Variants of a minibinder against a CopG family transcriptional regulator

The binder covers a largely helical surface of its target, a CopG family transcriptional regulator. Leucines, an alanine and a tyrosine form a hydrophobic patch there, bordered mostly by acidic side chains and continuing into a loop. The binder has 73 residues and faces this surface mainly with its third and fourth helices.

Target sequence: MSASDDPRRVHFQSPEYLVDRLDAIAELFDTDRTDLLVEAIREYIEDTADSETFQELVATKYYDDQLEFETVKQLVGAETAQRLRLLKADLEDEPLDLAAPDDVDVYDGDATTGDTTTDDER

Starting binder sequence: SKKEAEAEAEDANYVLPEEKLEKLRRLIESGEPRKAFFAAIFYALKDRGTRAAIERAKQTARELVAEYRAARQ

In silico complex, binder last:
């Protein structure tokens, strides 16, 4: 996806009632439909990018190689994307014997004690 | 520096919120423990951003995997 300063024309269909309400709002604020749409897009992107659920989804998909780094940069910003890339590489280099606990196991729903060992190492 | 050492000591005791712990457990139960580790890293990164907090969160994920395995055998 490319970021550009030049405006691009966007065409889409919208339910009539949304357009009517948008036009009423534009009249109230002494502006036009295009200005409101651009602001709505900006606000949606900013709110979405700040969403914990959204950022978590981006990170998960990036870990799964379902998003390219350039796309992650667009979605969460260059600084966060760079940190995610470094942290993913670090995790892939760690000797986690837990990394493959399910490659031979089937989840049977076996009920056992809930005893948990907590380690304070780090 | 002393200030950095004190901040790292505090982050070494970083505790993930319960809602995040539950998300990690679900990933582990669904057969995706490596995703749980990365999610834990991400949560610590966003909350504190320090290496100490990230390492503590990874340890928490390790403990949750051990708990899950003990419950199943």

All structures and binding outcomes here are computed predictions, not experimental observations.

1. The binder is modified by changing glutamate 55 to phenylalanine and glutamine 59 to arginine, and its predicted affinity falls sharply. Both sit in helix 4, where Glu55 lies near the like charge of target Glu94 and Gln59 makes no lasting contact. Removing a repulsion would ordinarily help, yet the variant cannot be placed reliably on the target, and the old contacts do not say why.

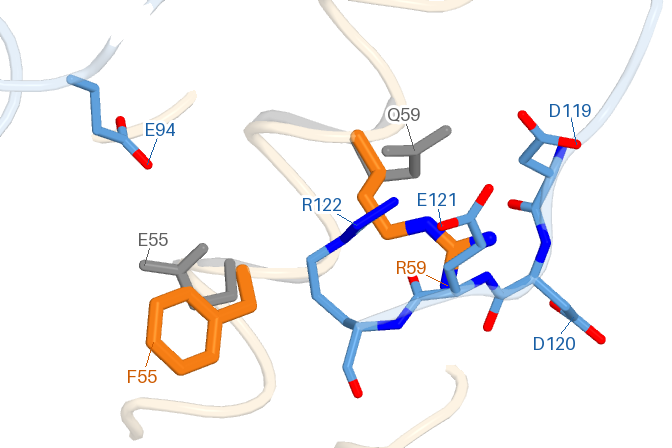
Glutamate 55 to phenylalanine and glutamine 59 to arginine, overlaid on the earlier pose near target Glu94, with old side chains gray, new ones orange and target residues blue. Dashes in these pictures mark polar contacts in a single prediction; the text goes by what most predictions agree on, which may be fewer bonds.

2. Once glutamate 32 is changed to asparagine and arginine 62 to lysine, the modelled interaction is undermined. The binder's Glu32 lies in a loop with no steady partner, and its Arg62, in helix 4, only grazes target Leu98. No dependable binding mode emerges, which such marginal contacts do little to explain.

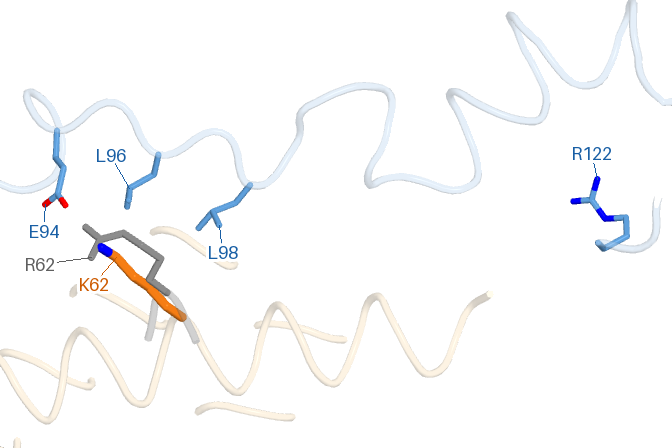
Arginine 62 to lysine, with target Glu94, Leu96 and Leu98.

3. For glutamate 55 to phenylalanine alone, predicted binding moves in neither direction. The binder shifts, and the repulsion with target Glu94 is gone, but the ring finds nothing to rest against. The loss in trial 1 therefore probably involves the binder's Arg59, alone or in combination. The starting sequence remains the best design so far.

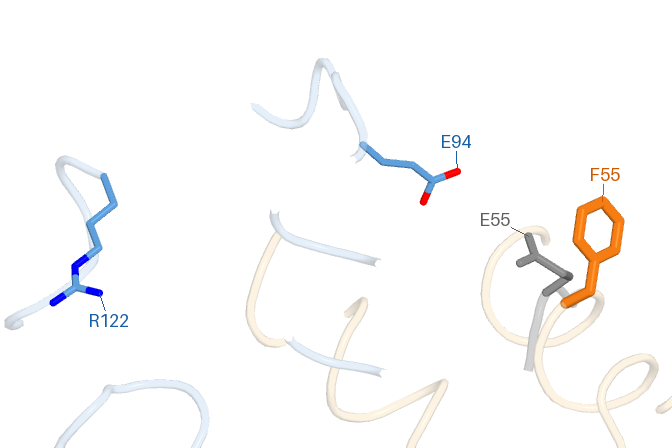
Glutamate 55 to phenylalanine, with target Glu94 and Arg122.

4. Looking at phenylalanine 38 to arginine, the computed verdict is strongly unfavorable. From helix 3, Phe38 nestles among target Ala59, Tyr63, Leu84, Leu87, Lys88 and Leu91. With arginine there is no trustworthy model of the complex, presumably because a charged group is costly to bury in this mostly nonpolar pocket.

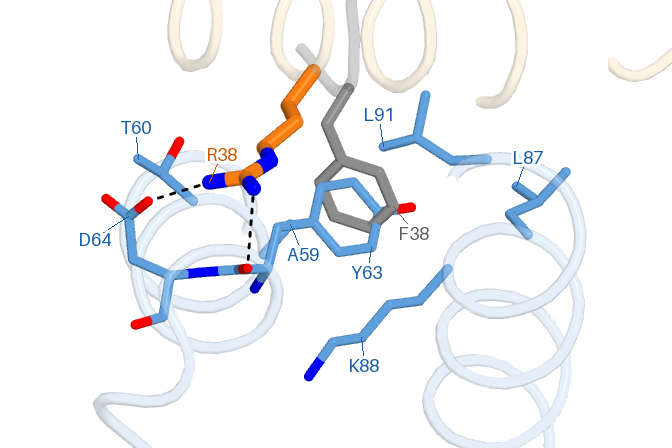
Phenylalanine 38 to arginine, with target Ala59, Tyr63, Leu87, Lys88 and Leu91.

5. With isoleucine 41 to alanine, the binder is predicted to be on par with the best design so far. This helix 3 position keeps target Leu87 but lets go of Leu91. As the binder resettles, its Phe42 reaches target Leu84 and its Arg62 pairs with target Glu94, while its Arg34 stops packing against target Tyr63. These exchanges may cancel, and the change is not kept.

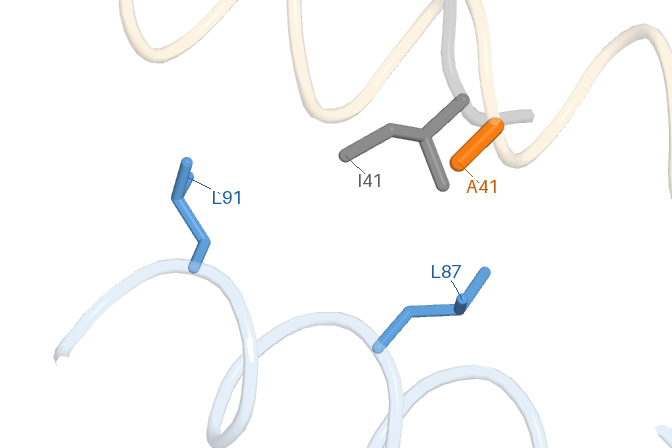
Isoleucine 41 to alanine, with target Leu87 and Leu91.

6. Grafting arginine 34 to proline and phenylalanine 42 to isoleucine onto the best design so far greatly loosens its predicted grip. In helix 3, Arg34 hydrogen-bonds to and leans on target Tyr63, while Phe42 covers target Gln55, Glu56 and Ala59. The variant has no reliable placement. Proline cannot make that hydrogen bond and isoleucine lacks the ring's reach, so either could be responsible.

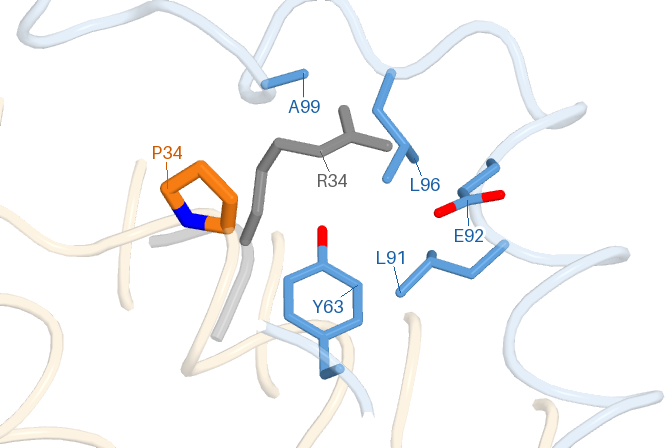
Arginine 34 to proline, overlaid on the earlier pose, with target Tyr63, Leu91 and Leu96.

7. The binder is modified by changing arginine 34 to phenylalanine and tyrosine 43 to histidine, and its expected affinity drops steeply. The original helix 3 residues both pack and hydrogen-bond, Arg34 with target Tyr63 and Tyr43 with target Glu56. Phenylalanine has no side-chain donor and histidine may be too short, though the complex is too uncertain to confirm either idea.

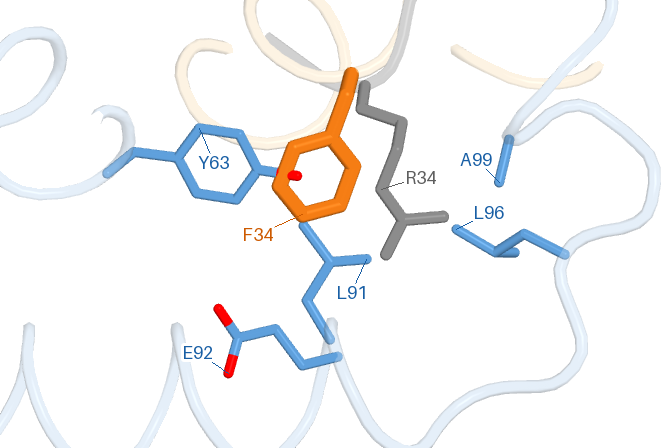
Arginine 34 to phenylalanine, overlaid on the earlier pose, with target Tyr63, Leu91 and Glu92.

8. Once phenylalanine 42 is changed to histidine and alanine 61 to valine, the predicted interaction is severely weakened. A smaller, more polar ring may cover target Gln55, Glu56 and Ala59 less well. The binder's Ala61 has no regular target contact, but valine could disturb helix 4. No convincing pose is found, and the two effects cannot be separated.

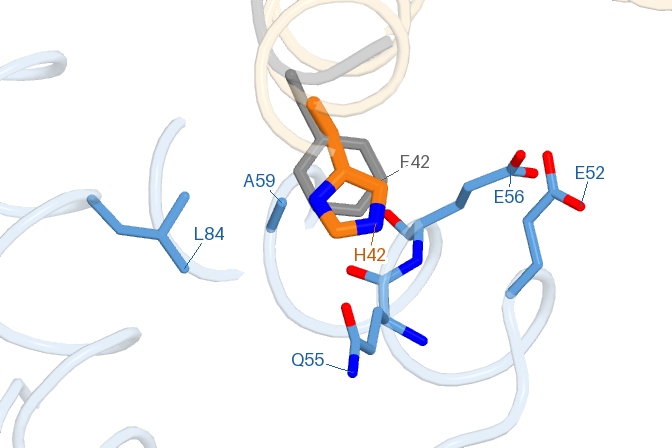
Phenylalanine 42 to histidine, with target Gln55, Glu56, Ala59 and Leu84.

9. For arginine 62 to tryptophan with tyrosine 68 to phenylalanine, computed binding stays about level. Neither new ring on helix 4 engages the target consistently. The light touch on target Leu98 disappears, and the shifted binder no longer packs Arg34 against target Tyr63. Both changes seem tolerated, but neither is carried forward.

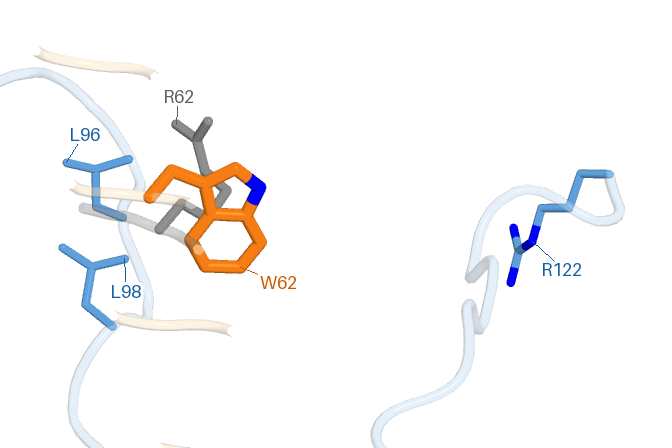
Arginine 62 to tryptophan, with target Leu96 and Leu98.

10. Looking at phenylalanine 42 to asparagine with glutamine 59 to lysine, the predicted verdict is very unfavorable. A small amide replaces the ring lying on target Gln55, Glu56 and Ala59, and the binder's position becomes uncertain. Since its Gln59 has no stable partner on the target, position 42 is the likelier cause, although this pair cannot establish that.

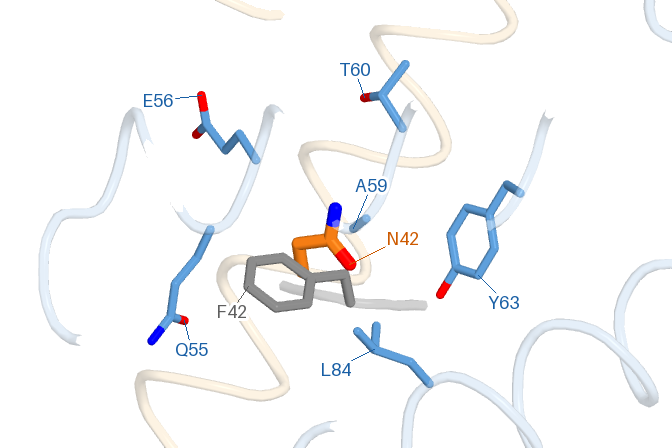
Phenylalanine 42 to asparagine, with target Gln55, Glu56, Ala59 and Tyr63.

11. With phenylalanine 42 to asparagine alone, binding is expected to be far looser than in the best design so far. Again no credible complex forms. This change is thus sufficient for a large loss without the binder's Lys59, probably because asparagine cannot supply the broad nonpolar face that covers target Ala59 and its neighbors.

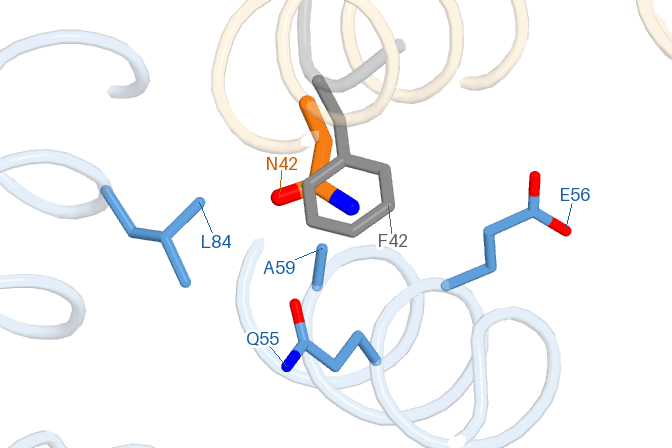
Phenylalanine 42 to asparagine, with target Gln55, Glu56, Ala59 and Leu84.

12. Grafting glycine 31 to tyrosine onto the best design so far leaves its modelled grip essentially unchanged. Neither residue at this loop position holds on to the target. The binder moves, bringing its Leu45 against target Leu84 and its Arg62 into a salt bridge with target Glu94, but without evident benefit, so glycine stays.

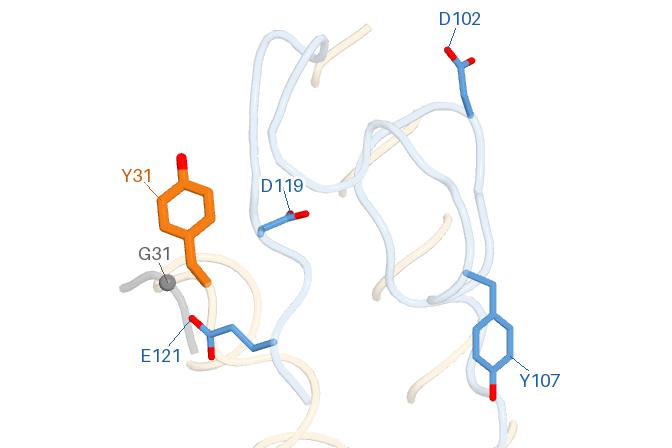
Glycine 31 to tyrosine, with target Asp102, Tyr107, Asp119 and Glu121.

13. The binder is modified by changing alanine 39 to methionine, and its predicted affinity rises. Alanine makes no steady contact from helix 3, whereas the longer, flexible methionine reaches target Ala59, plausibly extending the hydrophobic interface. In the adjusted pose, binder Phe42 meets target Leu84 and binder Arg69 hydrogen-bonds to the backbone of target Leu98. In return, the binder loses Arg34's packing on target Tyr63 and Gly49's backbone hydrogen bond to target Arg83, and its Glu32 nears the like charge of target Asp64. This becomes the best design so far.

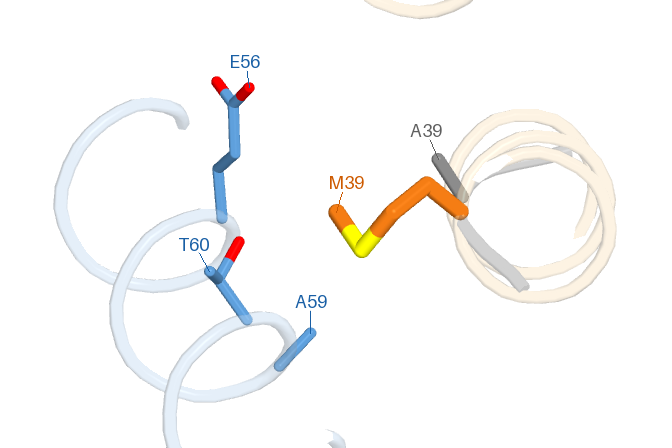
Alanine 39 to methionine, with target Glu56, Ala59 and Thr60.

14. Once lysine 23 is changed to tyrosine and phenylalanine 38 to valine, the computed interaction is badly undermined. Lys23, in helix 2, packs and forms a salt bridge with target Glu56, and tyrosine does neither. Of the whole pocket that Phe38 fills, valine retains only target Tyr63. The binder also shifts, and its Lys35 comes off that tyrosine. Both changes remove contacts, so both may contribute.

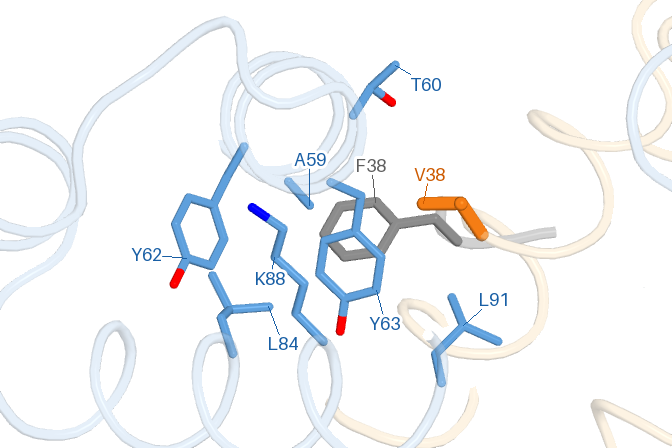
Phenylalanine 38 to valine, with target Ala59, Tyr63, Leu84, Lys88 and Leu91.

15. For phenylalanine 42 to asparagine with threonine 50 to serine, the direction of predicted binding is downward. Asn42 gives up target Gln55 and Glu56 and merely brushes Ala59, Leu84 and Leu87. The binder's loop position 50 stays unengaged, and its Leu45 leaves target Arg83. The complex holds together, unlike in trial 11, perhaps because binder Met39, now also against target Glu56, partly compensates.

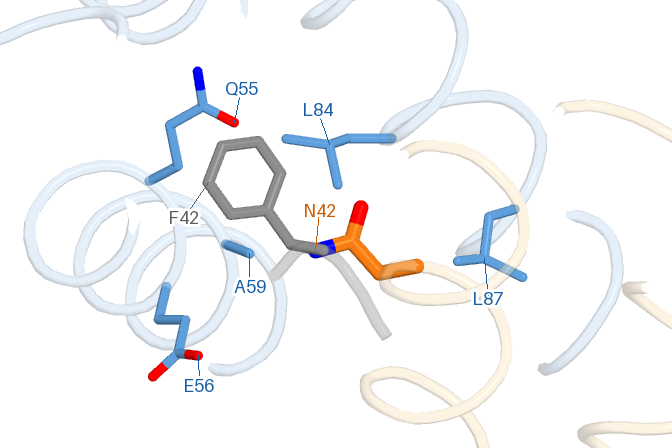
Phenylalanine 42 to asparagine, with target Gln55, Glu56, Ala59, Leu84 and Leu87.

16. Looking at phenylalanine 37 to isoleucine with isoleucine 54 to methionine, the modelled verdict is favorable. In helix 3, Phe37 lies against target Leu96 and Leu98, while isoleucine takes up Leu91 and Leu96. Position 54, in helix 4, has no persistent contact before or after, and binder Arg62 gains a salt bridge to target Glu94. The branched side chain may fit the leucines better, but neither change is tested alone. Both are carried forward.

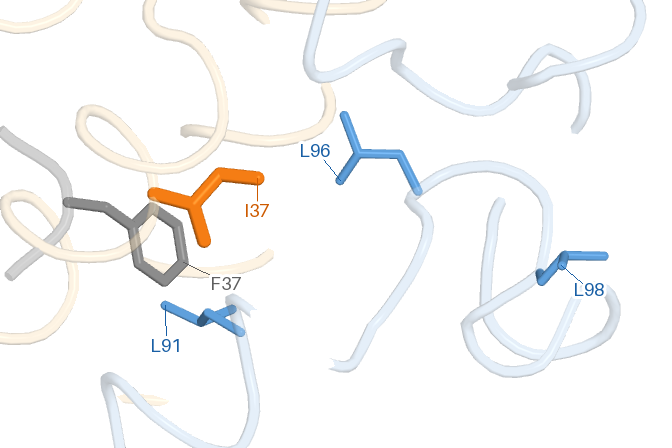
Phenylalanine 37 to isoleucine, with target Leu91, Leu96 and Leu98.

17. With phenylalanine 38 to leucine, the binder is predicted to hold much more loosely than the best design so far. Leucine keeps target Tyr63, Leu87 and Leu91 but misses Ala59, Leu84 and Lys88. The binder slides, and its Arg34 loses hydrogen bonds to the target backbone at Leu91 and Glu94. New contacts, including binder Met39 with target Thr60, do not make up the difference. The pocket appears to need the ring's size and shape as well as its hydrophobicity.

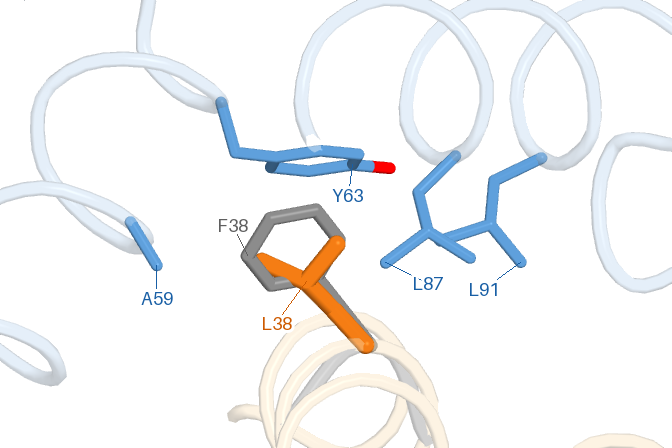
Phenylalanine 38 to leucine, with the old binder overlaid on the new pose beside target Ala59, Tyr63, Leu87 and Leu91.

18. Grafting lysine 20 to isoleucine and methionine 39 to alanine onto the best design so far drastically loosens its computed grip. The first removes the helix 2 charge that pairs with target Glu52, and the second removes the side chain that reaches target Ala59. No well-defined complex remains. Trial 13 suggests that losing methionine is part of the cost, while the salt bridge's share is unresolved.

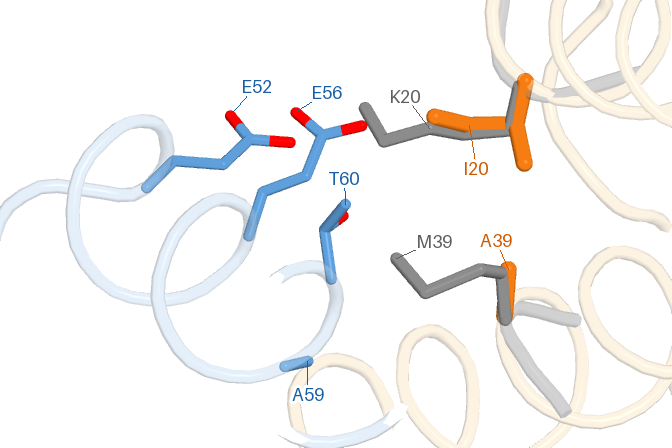
Methionine 39 to alanine and lysine 20 to isoleucine, overlaid on the earlier pose, with target Glu52, Glu56, Ala59 and Thr60.

19. The binder is modified by changing isoleucine 41 to glycine and lysine 46 to arginine, and its predicted affinity rises. Both sit in helix 3. Glycine abandons target Leu91 and scarcely meets Leu87. Arginine keeps lysine's hydrogen bond to target Gln55, adds one to the backbone of target Asp50 and lies against target Glu52. As the binder shifts, its Phe42 packs against target Glu56, its Gly49 regains target Arg83, and its Lys58 trades a salt bridge with target Glu94 for packing on Leu87. Arginine's reach and extra donors plausibly suit this acidic edge, though glycine may also let the helix settle differently. Both changes are kept.

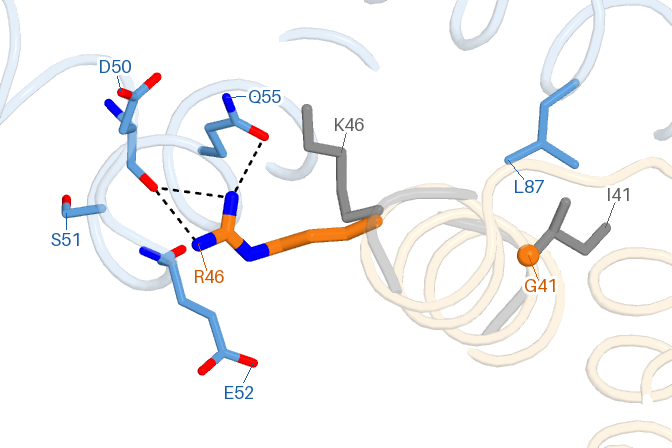
Lysine 46 to arginine and isoleucine 41 to glycine, with the old binder overlaid on the new pose beside target Asp50, Glu52, Gln55 and Leu87.

The best design overall is that of trial 19, which carries Ile37, Met39, Gly41, Arg46 and Met54 and is predicted to bind far better than the start.

Final binder sequence: SKKEAEAEAEDANYVLPEEKLEKLRRLIESGEPRKAIFMAGFYALRDRGTRAAMERAKQTARELVAEYRAARQ

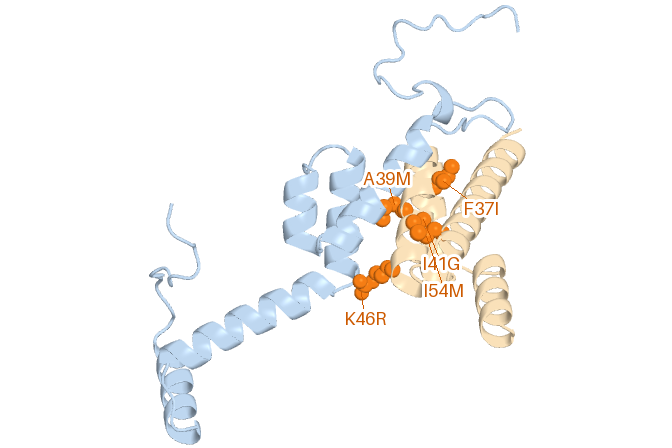
The whole final complex, with the target pale blue, the binder pale orange and the side chains that differ from the start as orange spheres.

The predictions favor a binder that presents two phenylalanines from helix 3: Phe38 in the pocket around target Tyr63, Leu84, Leu87 and Leu91, and Phe42 across target Gln55, Glu56, Ala59 and Leu84. Beside them, a long nonpolar side chain at binder position 39 helps, and methionine there is the only gain tied to a single change. Isoleucine at 37 and methionine at 54 are favored as a pair, with Met54 reaching target Leu87 in the final complex. Binder position 41 needs little bulk.

Around this center, the favored design meets the acidic rim with positive charges and hydrogen-bond donors. Its Lys20, Lys23, Lys35, Arg62 and Arg69 pair with target Glu52, Glu56, Asp64, Glu94 and Asp97 respectively, and its Arg34, Tyr43 and Arg46 supply hydrogen bonds, although none of these is tested alone. Adding aromatic rings at peripheral binder positions such as 31, 55 and 62 brings no predicted gain. The predictions caution against stripping the polar contacts at binder positions 20, 23, 34 and 43, and most firmly against putting a smaller, polar or charged side chain at 38 or 42.